Scientist: The target is a bacterial cobalamin adenosyltransferase: MTKTVQQTTLHWEAALTVARGALLKGQELGIRVAVAVMDRGGNLLAFARDPGAPFHSAKIAEDKATTSAGFGLPTKQWWPVLEGMNSPGLLAGIAAVPRMVVFGGGVPVYVGQDCIAGVGVSGGSEEEDEICARAGLAAAGLTADPG

The starting nanobody, numbered sequentially: EVQLVESGGGLVQAGDSLRLSCTASGRTSGIFAMAWFRQAPGKEREFVSVIIIMLDMADYADSVRGRFSISADSAKNTVYLQMNSLKPEDTAVYYCAVPDPRTVSNLRKPEEYGHWGQGTQVTVSS

Co-folded model of the target and the binder:
Amino acid sequence: MTKTVQQTTLHWEAALTVARGALLKGQELGIRVAVAVMDRGGNLLAFARDPGAPFHSAKIAEDKATTSAGFGLPTKQWWPVLEGMNSPGLLAGIAAVPRMVVFGGGVPVYVGQDCIAGVGVSGGSEEEDEICARAGLAAAGLTADPG
Amino acid sequence: EVQLVESGGGLVQAGDSLRLSCTASGRTSGIFAMAWFRQAPGKEREFVSVIIIMLDMADYADSVRGRFSISADSAKNTVYLQMNSLKPEDTAVYYCAVPDPRTVSNLRKPEEYGHWGQGTQVTVSS
Repeated sequence: MTKTVQQTTLHWEAALTVARGALLKGQELGIRVAVAVMDRGGNLLAFARDPGAPFHSAKIAEDKATTSAGFGLPTKQWWPVLEGMNSPGLLAGIAAVPRMVVFGGGVPVYVGQDCIAGVGVSGGSEEEDEICARAGLAAAGLTADPG
Repeated sequence: EVQLVESGGGLVQAGDSLRLSCTASGRTSGIFAMAWFRQAPGKEREFVSVIIIMLDMADYADSVRGRFSISADSAKNTVYLQMNSLKPEDTAVYYCAVPDPRTVSNLRKPEEYGHWGQGTQVTVSS
């Protein structure tokens, strides 16, 4: 009987590079953001916030990171997936799932086919937040796409 | 990479029940949903059911709603399709599949799935 497993996770130094890169991209875009990098277990690896970011952006960024790490897909993809299932009960129920975010600004982190983390950004539009998250990954030489 | 193995197919009589299973192995960390499709001779693959695994949220084709039930055992990376009140029209090769997380937007469409099992035959005699 197998009793243990090995899991790949993101090194803290890379996580800080991602957070810094995403925040710098927000400055370039003229927005003030909070950035969270979470492992697959929901543990915070890195956090960075522009002091001008909206009050709620810190928690929203963490929830976007957690959602994308947990499911392995960008948070923007949830809405069309749920719409395609054509279930009003499902659409209403998803809001009650703890830490679930179904709008853009969260992306997973892949090494090959392995989802190892998630990045969440909040403070701009959904599109701007995702641009920041992906820019943060690029700064660390990482990708949100499975290989 | 991901490998999907179906099992549980067979020959049954109309009105019988059958339970299919699909086990995922390999690099499964990007799997958020698993689906069943089926293909009868001379027809295109059609959607049967899908489950969003960690949410235990399911959808069904109208032709099987109320008769089929999908469930997941995430500890085993396995989904099940319980097929009750089987009809001859249910005769097909049943495939399990996982969506491509980069592009997926509609879980009912087979073109949105990146990995497929080899299939298991279900034959329902009258």

Colleague: Every structure and outcome here is computed, with no binding measurements behind it.

Scientist: The first design has M54L and D59M in the binder's CDR2. M54 rests on the target's F71, and D59 on its M85. What happens?

Colleague: The modelled interaction gets weaker, so the starting design remains the reference. Both new side chains keep the same partners, leaving the decline unexplained.

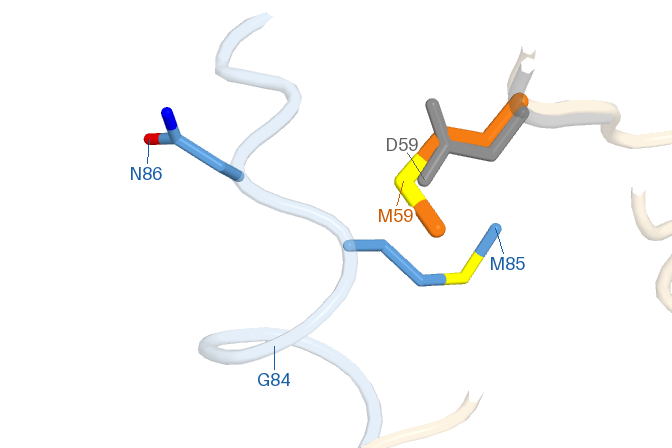
D59M near the target's G84, M85 and N86, with the old side chain gray, the new one orange and target residues blue. Each close-up shows one of several predicted models, with close polar atoms joined by dashes; some don't hold up in repeat predictions, and the text doesn't count them.

Scientist: What about D59S with N106R, in CDR3? N106 only grazes the target's G84.

Colleague: This also weakens the modelled interaction. S59 hydrogen-bonds to the target's M85 backbone, but R106 finds no steady partner. The binder's S29 and P101 each lose a backbone hydrogen bond, which may outweigh the gain.

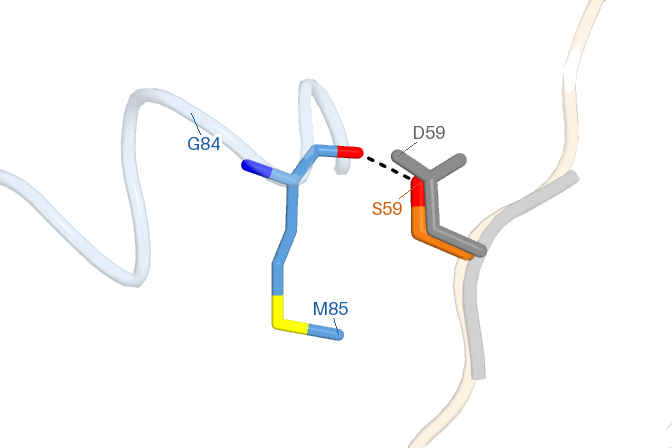
D59S beside the target's G84 and M85.

Scientist: And D59Y with T103F? T103, in CDR3, hardly reaches the target's Q77.

Colleague: The modelled interaction comes out weaker. Y59 lies against the target's M85 and S87, while F103 remains peripheral. Contacts form elsewhere, but the binder's S105 leaves the target's P80, so the rings may shift the fit unfavorably.

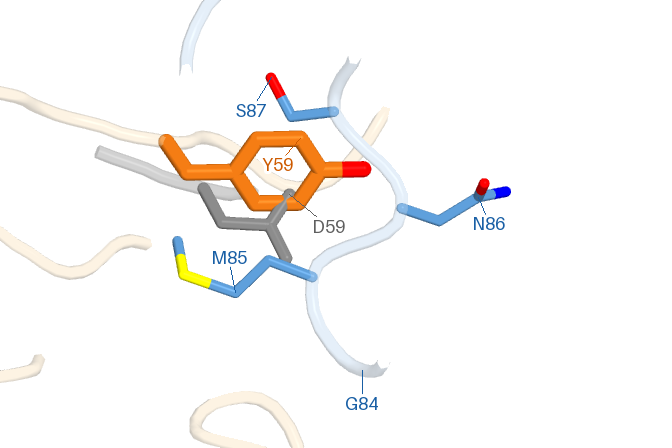
D59Y with target residues G84 through S87.

Scientist: Next are L55Q and R102S. L55 in CDR2 contacts the target's F71 and V97, and R102 in CDR3 lies against its D145 and P146.

Colleague: The modelled interaction is far weaker, and the binder cannot be placed reliably. A polar amide probably suits that hydrophobic patch poorly, though shortening the arginine could matter too.

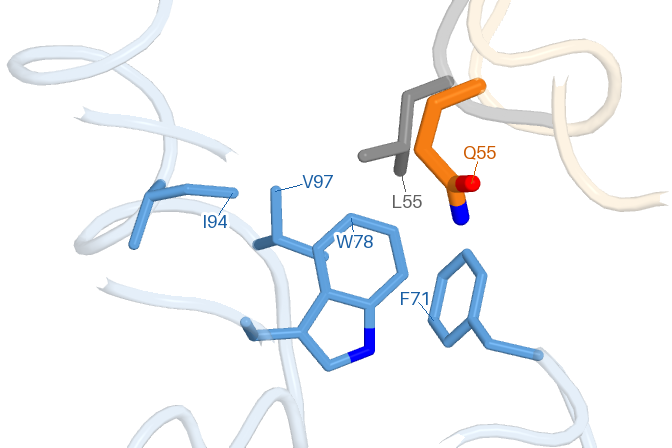
L55Q near the target's F71, W78, I94 and V97.

Scientist: How about F32S and I52V? F32 in CDR1 nestles against the target's F71, L73 and W78, and I52 in CDR2 meets its W78 and M85.

Colleague: The modelled interaction weakens sharply, with no trustworthy pose. Both mutations remove nonpolar bulk, plausibly leaving the target's W78 and its neighbors poorly covered.

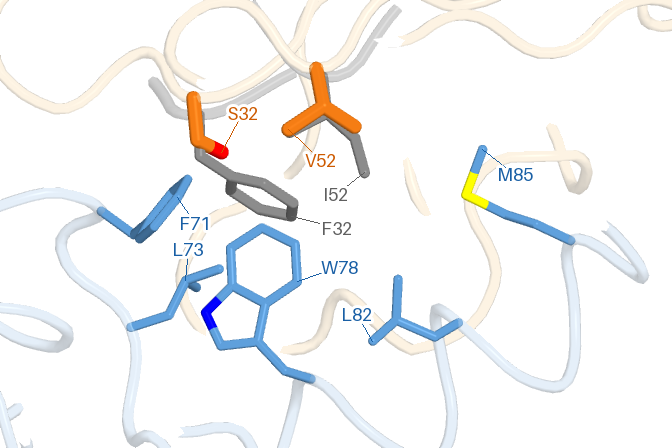
F32S and I52V with the target's F71, L73, W78, L82 and M85.

Scientist: Suppose the two residues by the target's M85 and G84 change through D59L and N106S.

Colleague: That makes the modelled interaction much weaker. L59 still meets M85, but S106 has no stable contact. The binder's P101 and S105 lose their hold on the target's Q77 and P80, suggesting a disturbed CDR3.

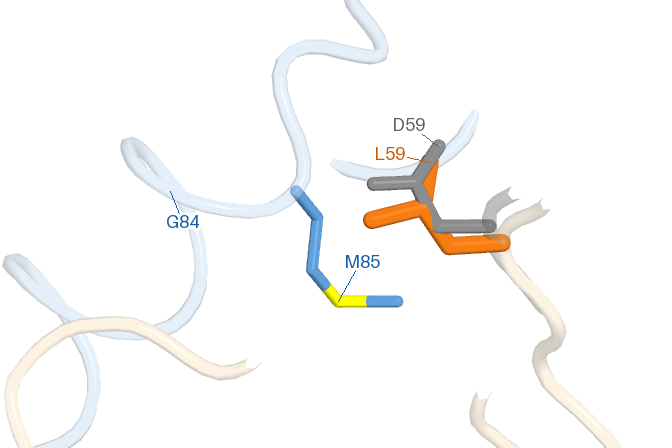
D59L next to the target's G84 and M85.

Scientist: Then S29R with M54K? S29 in CDR1 hydrogen-bonds with the target's R40 and the backbone of its C115, while M54 sits on its F71.

Colleague: A weaker modelled interaction results. K54 stays on F71, but R29 gives up both hydrogen bonds and brings positive charge close to R40. Repulsion without compensating bonds may contribute.

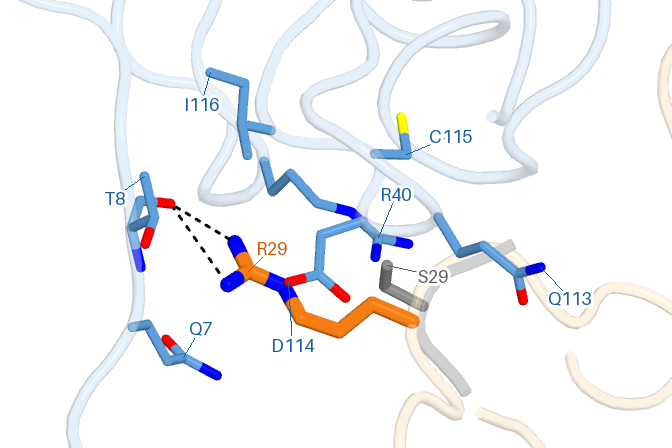
S29R near the target's R40, D114 and C115.

Scientist: What do L55D and L107Y do? L55 covers the target's F71 and V97, and L107 in CDR3 touches its V81 and M85.

Colleague: The modelled interaction gets much weaker, and no dependable pose emerges. Burying a carboxylate against nonpolar residues is likely costly, although the larger tyrosine may share the blame.

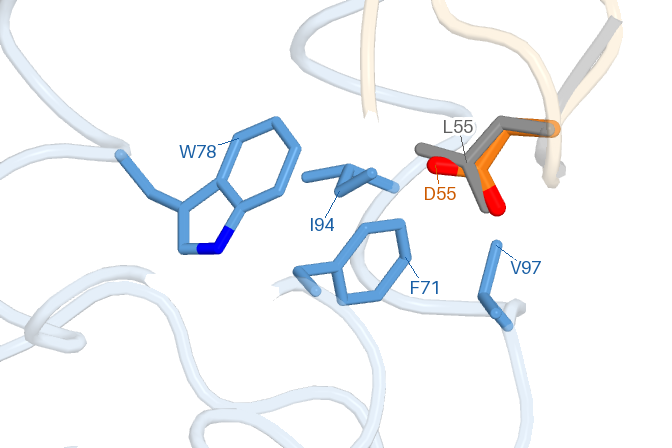
L55D, overlaid on the reference pose, with the target's F71, W78, I94 and V97.

Scientist: Now M54Q and S105T. M54 leans on the target's F71, and S105 in CDR3 on its P80.

Colleague: The modelled interaction gets stronger, and this becomes the reference. Q54 keeps F71 and adds a hydrogen bond to the target's G70 backbone, something neither leucine nor lysine does. T105 keeps P80 and pairs its backbone with that of the target's V81. Either bond could help, even though the binder's V104 stops packing against V81.

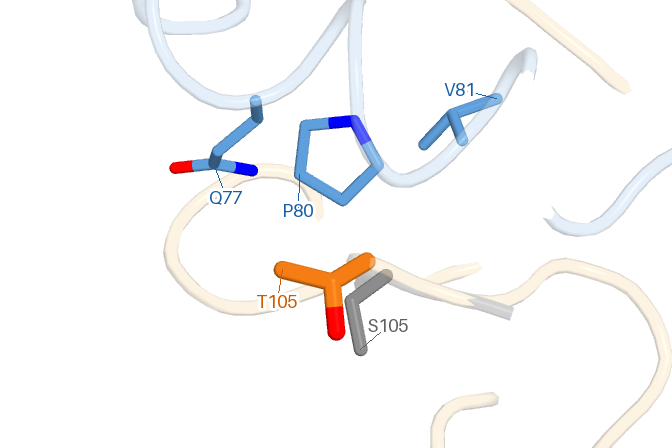
S105T beside the target's Q77, P80 and V81.

Scientist: On that reference, what about I52V and R108Y? I52 contacts the target's W78 and M85, while R108 in CDR3 skims its G84 and N86.

Colleague: Here the modelled interaction weakens. Y108 settles against G84 and M85 and hydrogen-bonds to the M85 backbone, but the binder's V52 and D59 both lose M85. Isoleucine's extra carbon may be needed to reach it.

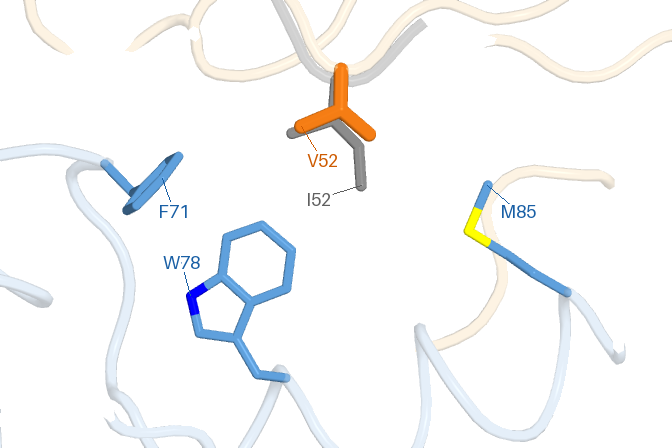
I52V with the target's F71, W78 and M85.

Scientist: And R27K with D59W? R27 in CDR1 lies on the target's Q113 and forms a salt bridge with its D114. D59 now touches the target's M85 and N86, hydrogen-bonding to the N86 backbone.

Colleague: The pair leaves the modelled interaction weaker. K27 touches Q113 and D114 without a salt bridge, while W59 gives up N86 and reaches the target's L90. The added packing perhaps fails to repay the lost polar contacts.

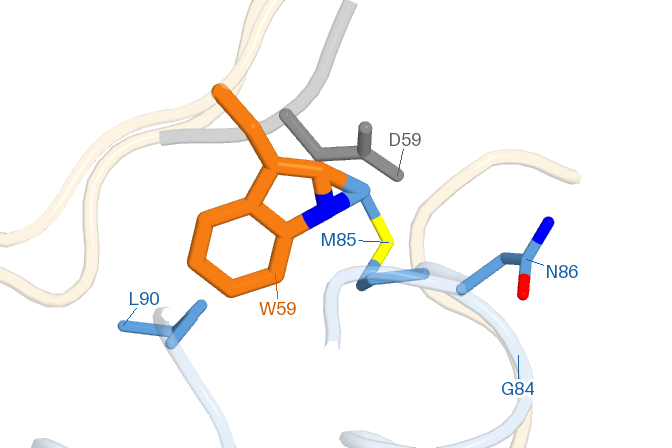
D59W near the target's G84, M85, N86 and L90.

Scientist: What if R27Q replaces that salt-bridging arginine, alongside P101V? P101 in CDR3 touches the target's P146 and makes a backbone hydrogen bond with its Q77.

Colleague: The modelled interaction strengthens, and both mutations join the reference. Q27 hydrogen-bonds to the target's D114, so the salt bridge appears dispensable. V101 retains proline's contacts and adds the target's L73 and Y110, plausibly filling a nonpolar hollow. The binder's V2 and S29 also gain contacts with the target's Q113 and D114, respectively.

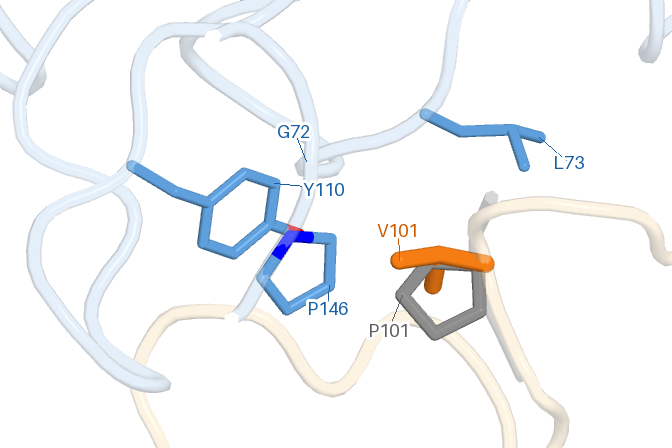
P101V among the target's G72, L73, Y110 and P146.

Scientist: Next, D59G and R102I. D59 rests against the target's M85, and R102 against its D145 and P146.

Colleague: There is a large drop in modelled interaction strength. G59 scarcely reaches M85, I102 keeps only P146, and the binder's Q27 loses the target's D114. Arginine's length and positive charge may suit the acidic D145, but the glycine could also be responsible.

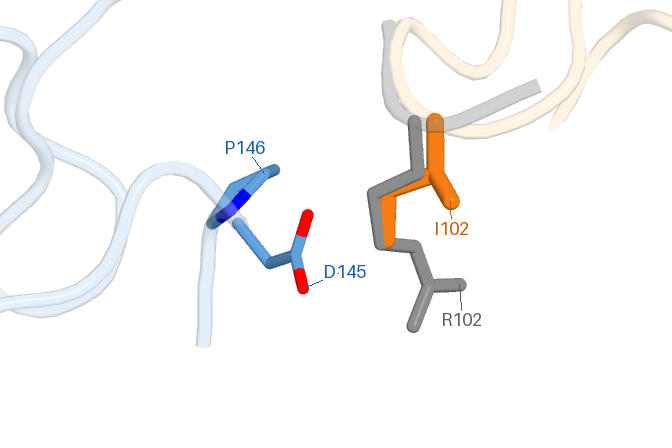
R102I beside the target's D145 and P146.

Scientist: How do S29R and D59S fare together? S29 now hydrogen-bonds to the target's D114 and C115 backbone, and D59 sits on its M85.

Colleague: The modelled interaction is essentially unchanged, and the reference stays. R29 is again near the target's R40, but this time it forms a salt bridge with D114 and hydrogen bonds that include one to the target's T8 backbone. S59 bonds to the M85 backbone. These gains may balance the repulsion and the loss of the binder's Q27 bond to D114.

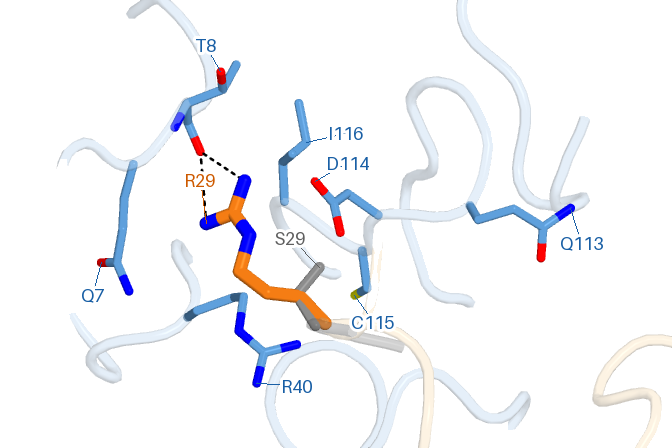
S29R with the target's T8, R40, D114 and C115.

Scientist: What about G30A and L55A? G30 in CDR1 brushes the target's F71, Y110, Q113 and C115, while L55 packs against its F71 and V97.

Colleague: They weaken the modelled interaction. A30 gains packing on Y110, but A55 no longer reaches V97, and the binder's Q54 loses the target's G70 and F71. Leucine's bulk may help seat this part of CDR2.

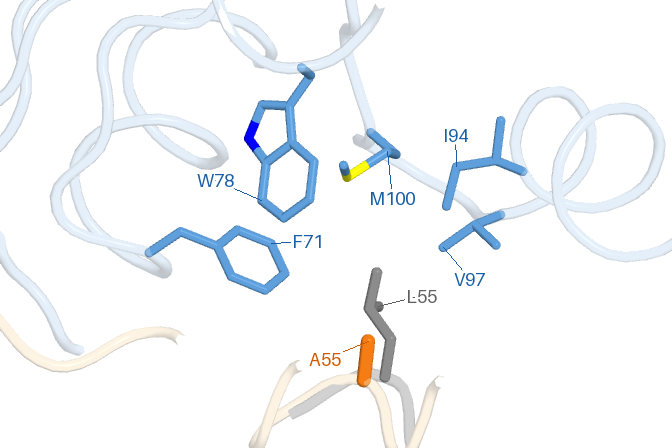
L55A near the target's F71, W78, I94 and V97.

Scientist: And A58T with T103I? A58 in CDR2 only grazes the target's M85 and S87, as T103 does its Q77.

Colleague: The modelled interaction grows stronger, making this the new reference. Both residues remain at the fringe, so the contacts offer no explanation.

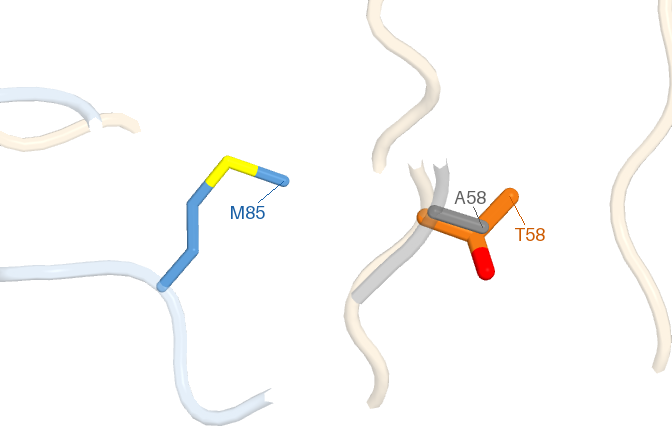
A58T next to the target's M85.

Scientist: Then G30E and V104I? G30 lies lightly against the target around Y110 and Q113, and V104 in CDR3 makes a backbone hydrogen bond with its Q77.

Colleague: The modelled interaction becomes far weaker. I104 keeps that bond and E30 presses on Y110, but the binder's V2 and H115 lose the target's Q113, and its Q27 stops packing on the target's D114. A side chain at position 30 may crowd this edge, though neither mutation is tested alone.

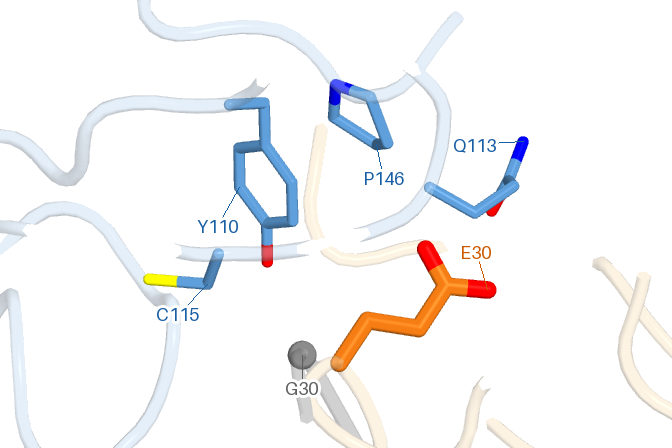
G30E near the target's Y110, Q113, C115 and P146.

Scientist: What happens with F32S and D59E? F32 contacts the target's F71, L73 and W78, and D59 its M85 and N86, with a hydrogen bond to the N86 backbone.

Colleague: The modelled interaction weakens greatly, leaving no credible pose. Both designs containing F32S behave this way, pointing to the ring as an anchor, although each has a second mutation.

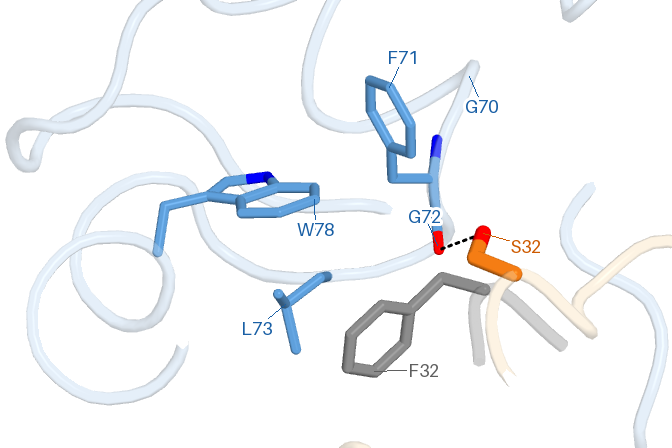
F32S with the target's F71, L73 and W78.

Scientist: Which design comes out best overall?

Colleague: The one carrying R27Q, M54Q, A58T, P101V, T103I and S105T. Its modelled interaction is much stronger than the starting design's, and its interface is predicted with confidence.

Its sequence is: EVQLVESGGGLVQAGDSLRLSCTASGQTSGIFAMAWFRQAPGKEREFVSVIIIQLDMTDYADSVRGRFSISADSAKNTVYLQMNSLKPEDTAVYYCAVPDVRIVTNLRKPEEYGHWGQGTQVTVSS

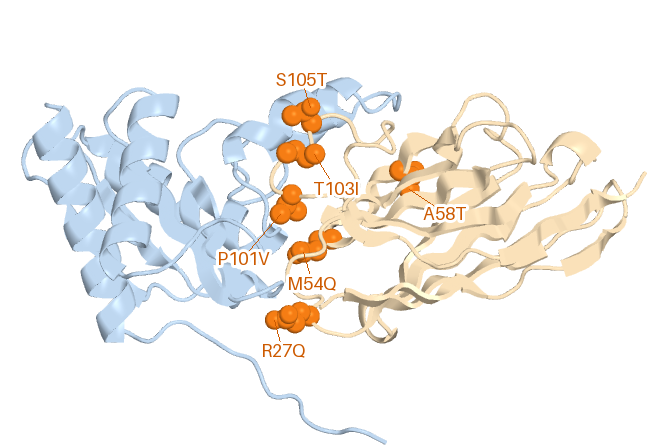
The final complex, with the target pale blue, the binder pale orange and side chains that differ from the start as orange spheres.

Scientist: So what does this target want from a binder?

Colleague: The predictions favor substantial hydrophobic side chains at binder positions 32, 52, 55 and 57, covering the target's F71, L73, W78, M85, L90, I94 and V97. In CDR3, they favor valine at 101 against the target's L73 and Y110, a long arginine at 102 by its D145, and T105 and L107 on its helical P80 and V81.

Around that core, they favor hydrogen-bonding groups: the binder's Q27 and S29 along the target's V111 to C115 stretch, Q54 at its G70 backbone and D59 at its N86 backbone. No design replacing D59 improves the modelled interaction.

Since the mutations come in pairs, individual preferences remain inferences. Still, the predictions argue against shrinking F32 or I52, making position 55 small or polar, adding a side chain at 30, or placing uncompensated positive charge beside the target's R40.